Biochemist: The target is an ATP synthase F1 complex delta/epsilon subunit N-terminal domain-containing protein from the Patescibacteria group: MLTCTITSAKETQEYKNIQSVTVPGISGAIQILSGHAEMFNLLNSGKVILEYTNKNKEEKEINNAQCYIANDKVTIIV

The starting antibody Fv, with heavy (HC) and light (LC) chains each numbered sequentially, is: VH: QVQLVQSGGEVKKPGASVKVSCKASGYTSSPYKISWVRQAPGQGLEWMGWIFAIINETNYEQKFQGRVTMTTDTSTGTAYMELRSLTSDDTAVYYCARKDFDITTGEYPIYFEVWGQGTTVTVSS VL: DIQLTQSPDSLAVSLGERATINCKSSQSLFNSYFGRNYLAWYQQKPGQPPKLLIYWASTRASGVPDRFSGSGSGTDFTLTISSLQAEDVAVYYCQQDDNTKYTFGGGTKVDIK

This is the structural model for those sequences.
């Protein structure tokens, strides 16, 4: 089970109970599941897809973002 | 090439605090972690913790939790490590070391390529 | 927490002879996502900071002589100096990263016999 935060200069939004996060990596989409290796990626403009443990999905639009993954936490810096 | 330059050696009394600085010379825009590693006389290397300023996170080894504070000043490219409530067991050389990510793979490297020169802290009464 | 055990604590080797240092991990260091063993080796001479020799268990860092090689996988790793030189007298450390904490081995002192 993952947590995801999306942080800007103005605010941080936290999303809990996440089964997967899909991000628009420079080299293609990356799906992040629990137990994912430590990783840092630059992200294209596009959508972050949050799939919750109850199978609901949300999409978040991003531009010029960075993504850090460690210890079941996905941190997106916009 | 980035170099890490640390503040000079210090002599402290038990119960005092010490704050060691670690300044990056040279330009870099890549995200990086700074770790602090110490070495008591005649002993091995002991990792104390890291700071990753880009996500505003720190992680301290349990032995130091509550006694150590690691910070950065991004405007000067300087990292700091403060160790409080010093005892003679804290006499050591303190190193800063840095890890940068591999932009081509996204893999965050597990090794320390750049080390500071070390700062000797002596705790004696 | 992951523990690293180095052996031997010290060894003496004649110039030009082979030195072998072992590092054992309490847990596998294999990262299945990147397909690598997350183990590094450092050399430290008196009064100097550690210097990176080997990363990902077997990849030689830039500028490190060919006589240094790393091998092993999972929990058992070896640093080999194929032909010991005078400048190789140092203490050698293995190091791991489990995505949260970093651990160093206890060190192995290498001297010339």
């Amino acid at each position: 089970m993952l947590t995801c935060t999306i942080t800007s200069a103005k605010e941080t939004q936290e999303y809990k109970n996440i089964q997967s996060v899909t991000v628009p990596g420079i080299s293609g989409a990356i799906q992040i599941l629990s137990g994912h290796a430590e990783m840092f990626n630059l992200l294209n403009s596009g959508k972050v897809i949050l799939e919750y443990t109850n199978k609901n999905k949300e999409e978040k639009e991003i531009n010029n973002a960075q993504c850090y993954i460690a210890n079941d936490k996905v941190t997106i810096i916009v | 090439q980035v170099q890490l330059v640390q503040s000079g050696g210090e002599v402290k009394k038990p119960g005092a605090s010490v704050k060691v600085s670690c300044k990056a010379s040279g330009y870099t825009s890549s995200p990086y972690k700074i770790s602090w590693v110490r070495q008591a006389p005649g002993q091995g290397l002991e990792w104390m913790g890291w700071i990753f300023a880009i996500i505003n996170e720190t992680n301290y080894e349990q032995k130091f939790q509550g006694r150590v504070t690691m910070t950065t000043d991004t405007s000067t490219g300087t990292a700091y490590m403060e160790l409080r409530s010093l005892t003679s067991d804290d006499t050591a050389v303190y190193y800063c070391a840095r890890k940068d990510f591999d932009i081509t793979t996204g893999e965050y490297p597990i090794y320390f390529e750049v080390w500071g020169q070390g700062t000797t802290v002596t705790v004696s009464s | 927490d992951i523990q690293l055990t180095q052996s031997p604590d010290s060894l003496a080797v004649s110039l030009g002879e082979r030195a072998t240092i072992n590092c054992k991990s309490s847990q596998s260091l294999f990262n299945s996502y990147f397909g690598r063993n997350y183990l590094a080796w450092y050399q430290q001479k008196p009064g100097q900071p550690p210097k990176l020799l080997i990363y990902w268990a077997s990849t030689r860092a830039s500028g490190v002589p060919d006589r240094f090689s790393g091998s092993g996988s999972g929990t058992d790793f070896t640093l080999t100096i194929s032909s010991l030189q005078a400048e190789d007298v140092a203490v050698y450390y293995c190091q791991q990263d489990d995505n949260t904490k970093y651990t160093f081995g206890g060190g192995t002192k290498v001297d010339i016999k």

Structural biologist: The structures and binding effects are all computed, and none has been tested experimentally.

Biochemist: LC N99 rests against target E38. Does LC N99->G improve affinity?

Structural biologist: No, predicted affinity is steady. Glycine only grazes target E38, Y68 and N71, so the asparagine probably contributes little. The starting design remains the template.

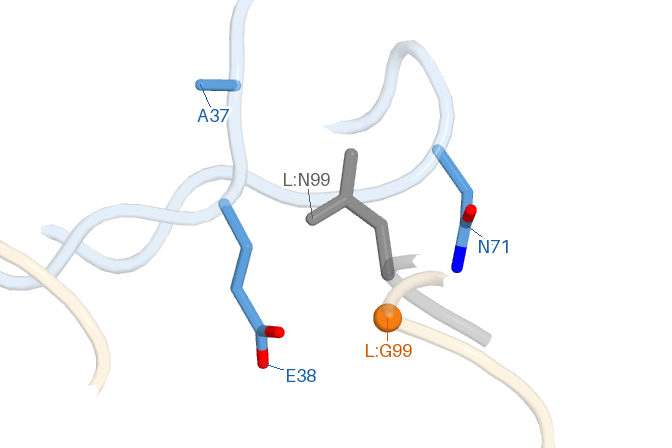
LC N99->G near target A37, E38 and N71, with the old side chain gray, the new orange and target residues blue. These views use one predicted model apiece and draw its polar contacts as dashes; the text follows the consensus of the predictions, so the two can differ.

Biochemist: HC K33 forms a salt bridge with target E38 and a hydrogen bond to Y68. Is HC K33->Y likely to make the binder stickier?

Structural biologist: No, it is predicted to be less sticky. The mutant has no reliable pose, but tyrosine lacks the charge to pair with E38, which may explain the drop.

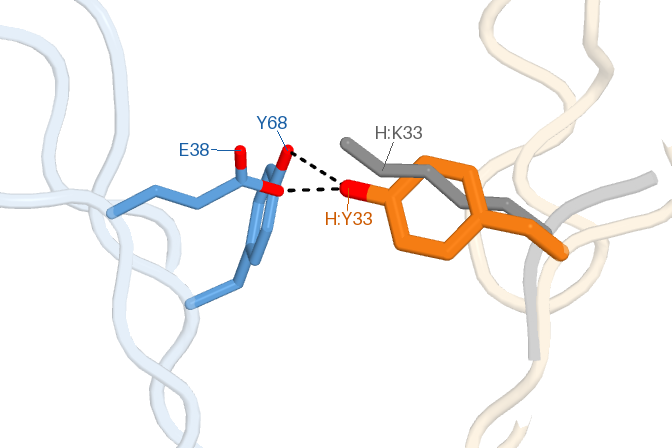
HC K33->Y with target E38 and Y68.

Biochemist: HC I54 contacts target F40 and I77, and LC N99 meets E38. Would HC I54->V with LC N99->Q bind better or worse than the template?

Structural biologist: Neither; they are modelled as about equal. Valine keeps F40 but loses I77, while glutamine lies against A37 and E38 and hydrogen-bonds to the E38 backbone. The effects may cancel, or both may be small.

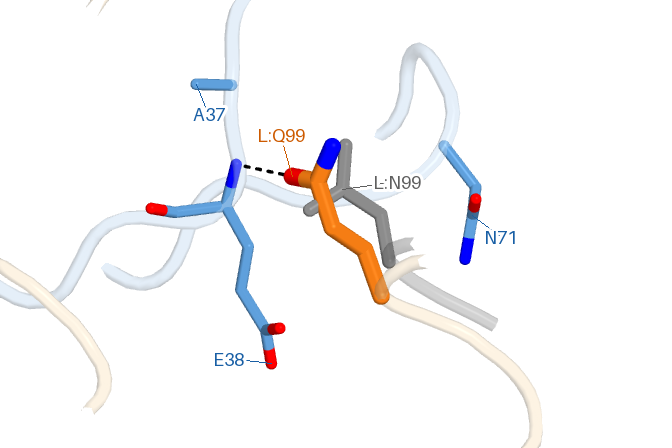
LC N99->Q with target A37, E38 and N71.

Biochemist: LC F34 covers target A37 and M39. Does LC F34->L gain or lose affinity alongside HC K33->I, at the salt-bridging lysine?

Structural biologist: The pair loses predicted affinity, and its pose is uncertain. Losing the salt bridge could be enough, so the leucine cannot be judged separately.

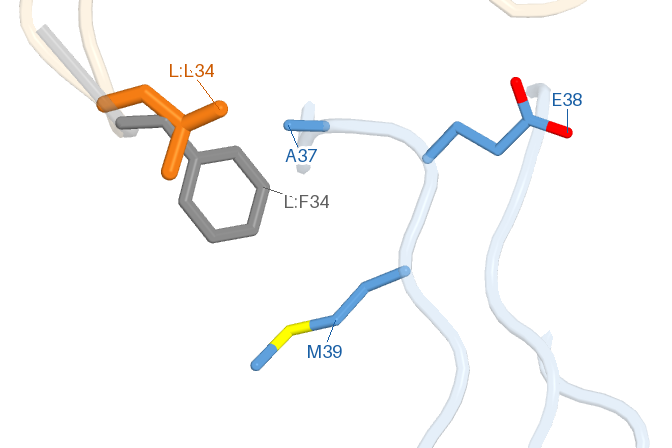
LC F34->L, overlaid on the template's pose, with target A37, E38 and M39.

Biochemist: HC F52 sits against target F40 and Y68. Does HC F52->M improve affinity?

Structural biologist: No, computed affinity holds steady. Methionine retains only Y68, suggesting that a flexible hydrophobic chain can stand in for the ring. The template keeps phenylalanine.

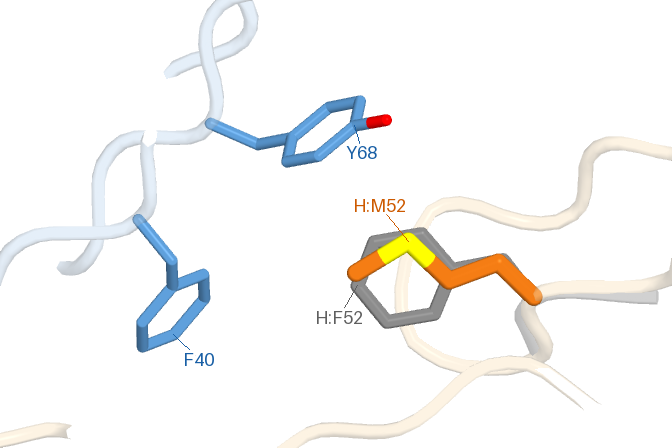
HC F52->M with target F40 and Y68.

Biochemist: LC Y33 lies across target H36, A37 and M39. Is LC Y33->W likely to be stickier together with HC K33->G, which removes the partner of target E38?

Structural biologist: No, the prediction is less sticky, with no dependable pose. Every mutant lacking that lysine has fallen behind, so the tryptophan need not be responsible.

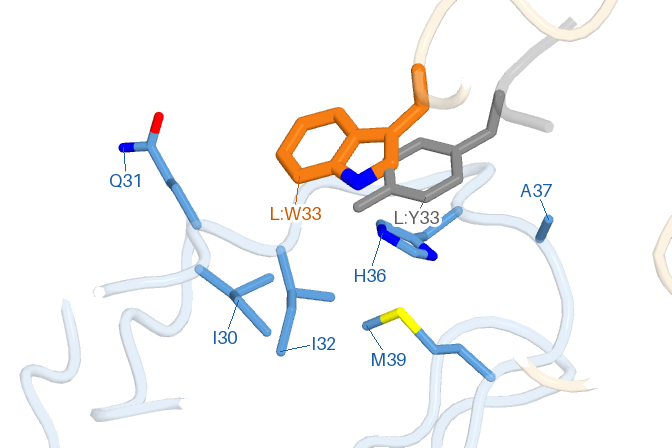
LC Y33->W with target residues including H36, A37 and M39.

Biochemist: HC I103 touches target L42, and HC F52 touches F40 and Y68. Would HC F52->Y plus HC I103->Y bind better or worse?

Structural biologist: Worse, by prediction. Extra bulk and hydroxyls may fit poorly on this largely hydrophobic surface, but without a trustworthy pose the cause is open.

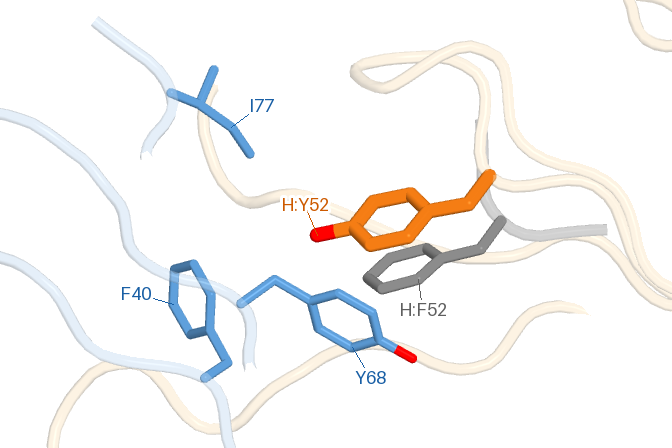
HC F52->Y with target F40, Y68 and I77.

Biochemist: HC K99, in CDR-H3, has no consistent target contact, and LC N31 just brushes target A37. Do HC K99->R and LC N31->Q gain or lose affinity?

Structural biologist: Together they gain predicted affinity, and both enter the template. The longer glutamine settles against A37, while arginine still makes no stable contact. HC F101 picks up target E38, and LC T100 loses its hydrogen bond to target N71. Closer packing may help, though neither change can claim the credit alone.

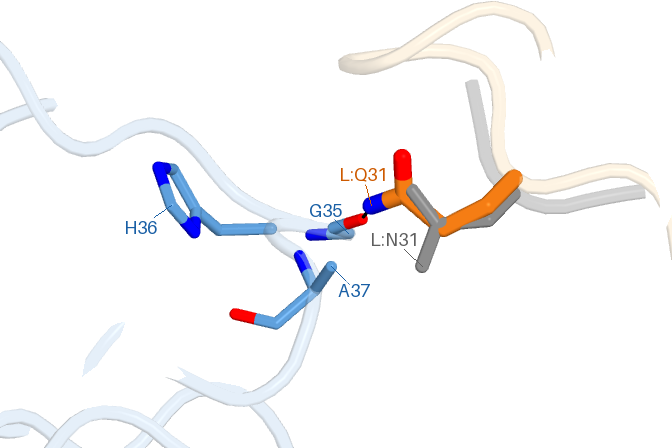
LC N31->Q with target G35, H36 and A37, the earlier binder overlaid on the mutant's pose.

Biochemist: HC F101 now spans target E38, M39, F40 and Y68, while HC I54 meets F40. Does HC I54->V with HC F101->L improve affinity?

Structural biologist: No, predicted affinity drops. Leucine holds only F40, and valine merely skims F40, Q66 and I77. HC I55 gains target T75 and the LC T100 hydrogen bond returns, evidently without compensating. Valine was tolerated in an earlier pairing, so I suspect the loss of the broad ring.

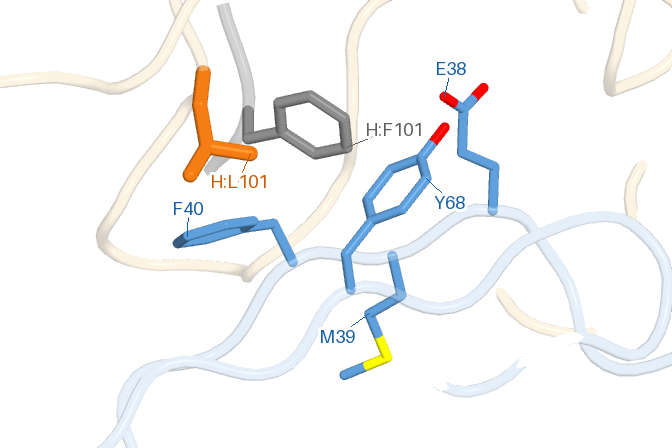
HC F101->L with target E38, M39, F40 and Y68.

Biochemist: HC F52 still contacts target F40 and Y68, and LC Q31 contacts A37. Is HC F52->L with the reversion LC Q31->N likely to be stickier?

Structural biologist: No, it is expected to be less sticky. Leucine keeps only Y68, and asparagine hardly reaches A37. Methionine also lost F40 without a penalty, so the reversion or leucine's branched shape seems a likelier cause.

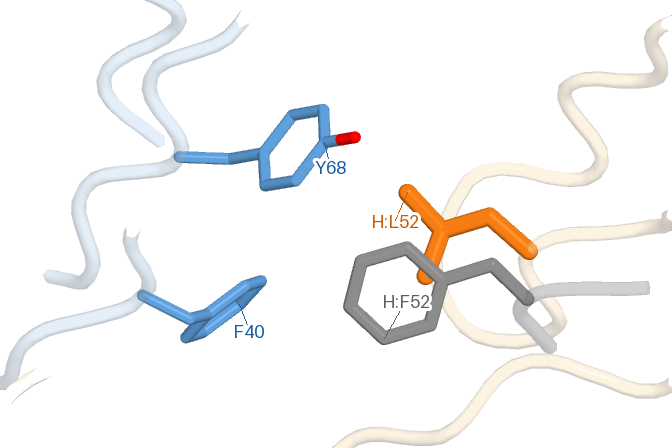
HC F52->L with target F40 and Y68.

Biochemist: HC I54 rests on target F40, and HC I110, in CDR-H3, has no lasting target contact. Would HC I54->L with HC I110->G bind better or worse?

Structural biologist: Better in the models, so the template takes both. Leucine reaches F40 and I77, and HC I103 moves onto F40 as HC F52 leaves it. Leucine may fit this hydrophobic patch better, and glycine, still out of contact, may let the loop adjust. Their shares are unresolved.

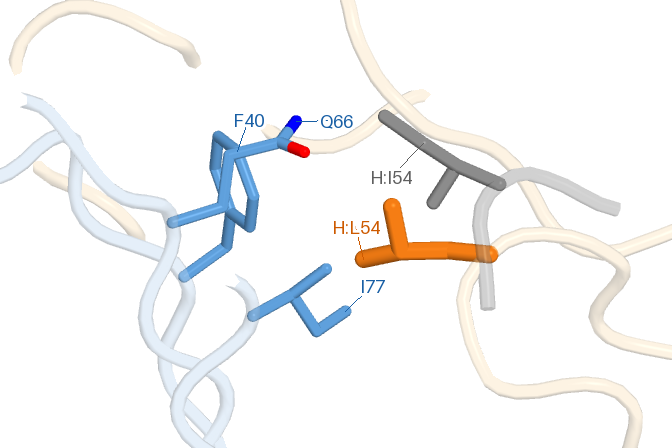
HC I54->L with target F40, Q66 and I77.

Biochemist: Does LC Y33->D, replacing the ring over target H36, A37 and M39, gain or lose affinity?

Structural biologist: It loses predicted affinity. Aspartate keeps H36 and A37 and hydrogen-bonds to the A37 backbone, but gives up M39. A small charged group is probably a poor substitute for a ring covering methionine.

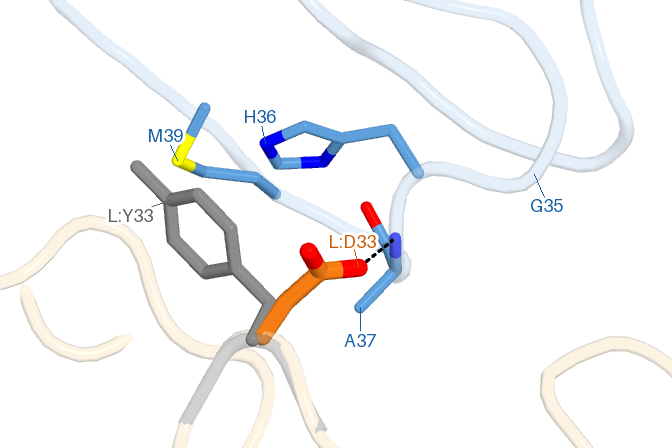
LC Y33->D with target G35, H36, A37 and M39.

Biochemist: What about LC Y33->F at that same spot, with HC L54->I at the residue touching target F40 and I77? Does affinity improve?

Structural biologist: No, computed affinity drops. Phenylalanine preserves the tyrosine's contacts. Isoleucine loses I77, although HC I55 picks it up and HC F52 regains F40. This fits a preference for leucine, but the missing hydroxyl could matter too.

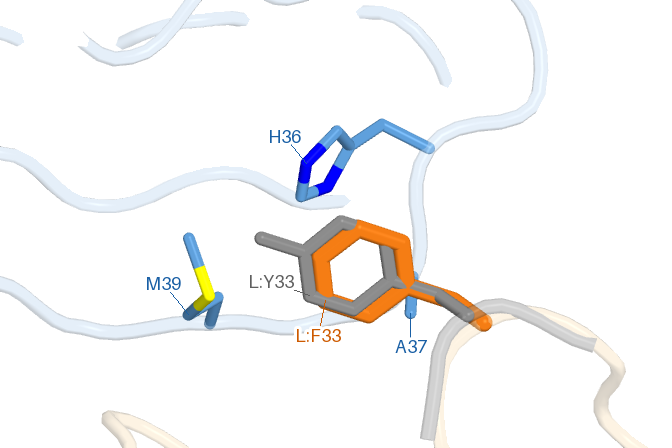
LC Y33->F with target H36, A37 and M39.

Biochemist: LC N99 still leans on target E38. Is LC N99->R likely to be stickier?

Structural biologist: Yes, it is predicted to be stickier, and it joins the template. Arginine scarcely touches E38, with no salt bridge, but LC D97 no longer sits close to that like charge. Relief of repulsion is a plausible reason, and would fit uncharged glycine and glutamine bringing no gain earlier.

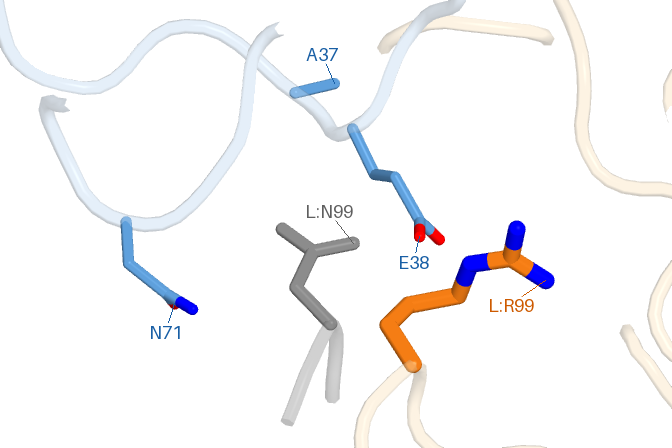
LC N99->R with target A37, E38 and N71.

Biochemist: HC I103 now lies against target F40, and HC Y108 only grazes E38. Would HC I103->E with HC Y108->M bind better or worse?

Structural biologist: Far worse, according to the prediction. Glutamate makes no stable contact. Methionine meets E38 and Y68, while HC F101 loses both. Putting a charge by F40 and disturbing F101 could each be costly.

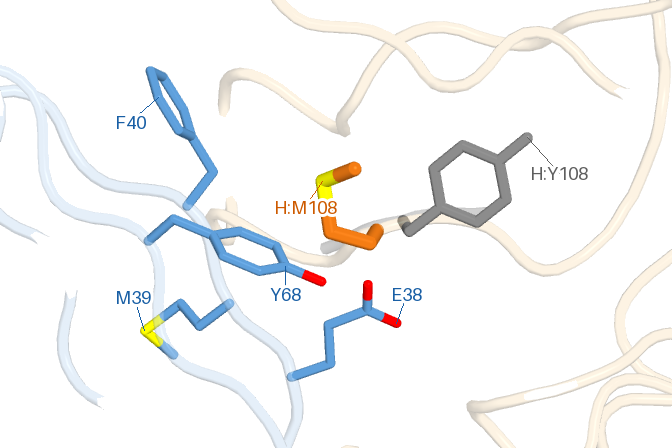
HC Y108->M with target E38, M39, F40 and Y68.

Biochemist: Which design is best overall?

Structural biologist: The template carrying HC I54->L, K99->R and I110->G with LC N31->Q and N99->R. It is predicted to bind far better than the start, with a confidently modelled interface: VH: QVQLVQSGGEVKKPGASVKVSCKASGYTSSPYKISWVRQAPGQGLEWMGWIFALINETNYEQKFQGRVTMTTDTSTGTAYMELRSLTSDDTAVYYCARRDFDITTGEYPGYFEVWGQGTTVTVSS VL: DIQLTQSPDSLAVSLGERATINCKSSQSLFQSYFGRNYLAWYQQKPGQPPKLLIYWASTRASGVPDRFSGSGSGTDFTLTISSLQAEDVAVYYCQQDDRTKYTFGGGTKVDIK

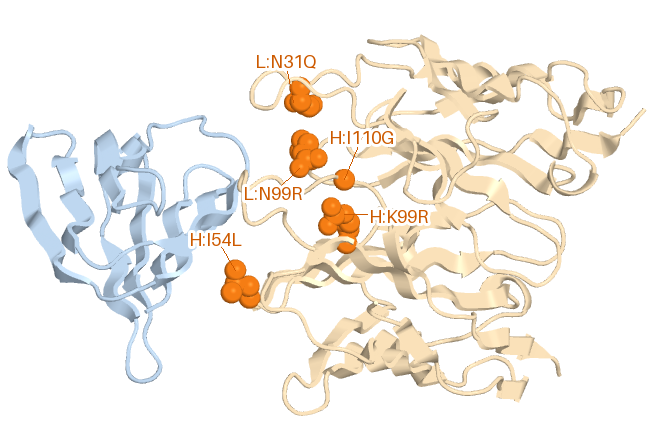
The final complex, with the target pale blue, the binder pale orange and changed side chains as orange spheres.

Biochemist: What does this target want from a binder?

Structural biologist: The predictions favor hydrophobic cover on the strands bearing target F40, Y68, T75 and I77. That comes from a ring at HC F101, aliphatic chains at HC L54, I55 and I103, HC P31, and phenylalanine or methionine at HC 52. HC G106 adds a backbone hydrogen bond to F40.

Around target E38 they favor positive charge, with HC K33 forming the salt bridge and LC R99 nearby. Target H36, A37 and M39 suit an aromatic at LC Y33, with LC F34 also covering M39. HC R99, HC G110 and LC Q31 are supported only as parts of paired changes.

They argue against removing HC K33 or putting aspartate at LC 33 and, less certainly because other changes came along, against shrinking HC F101 or placing an acid at HC 103.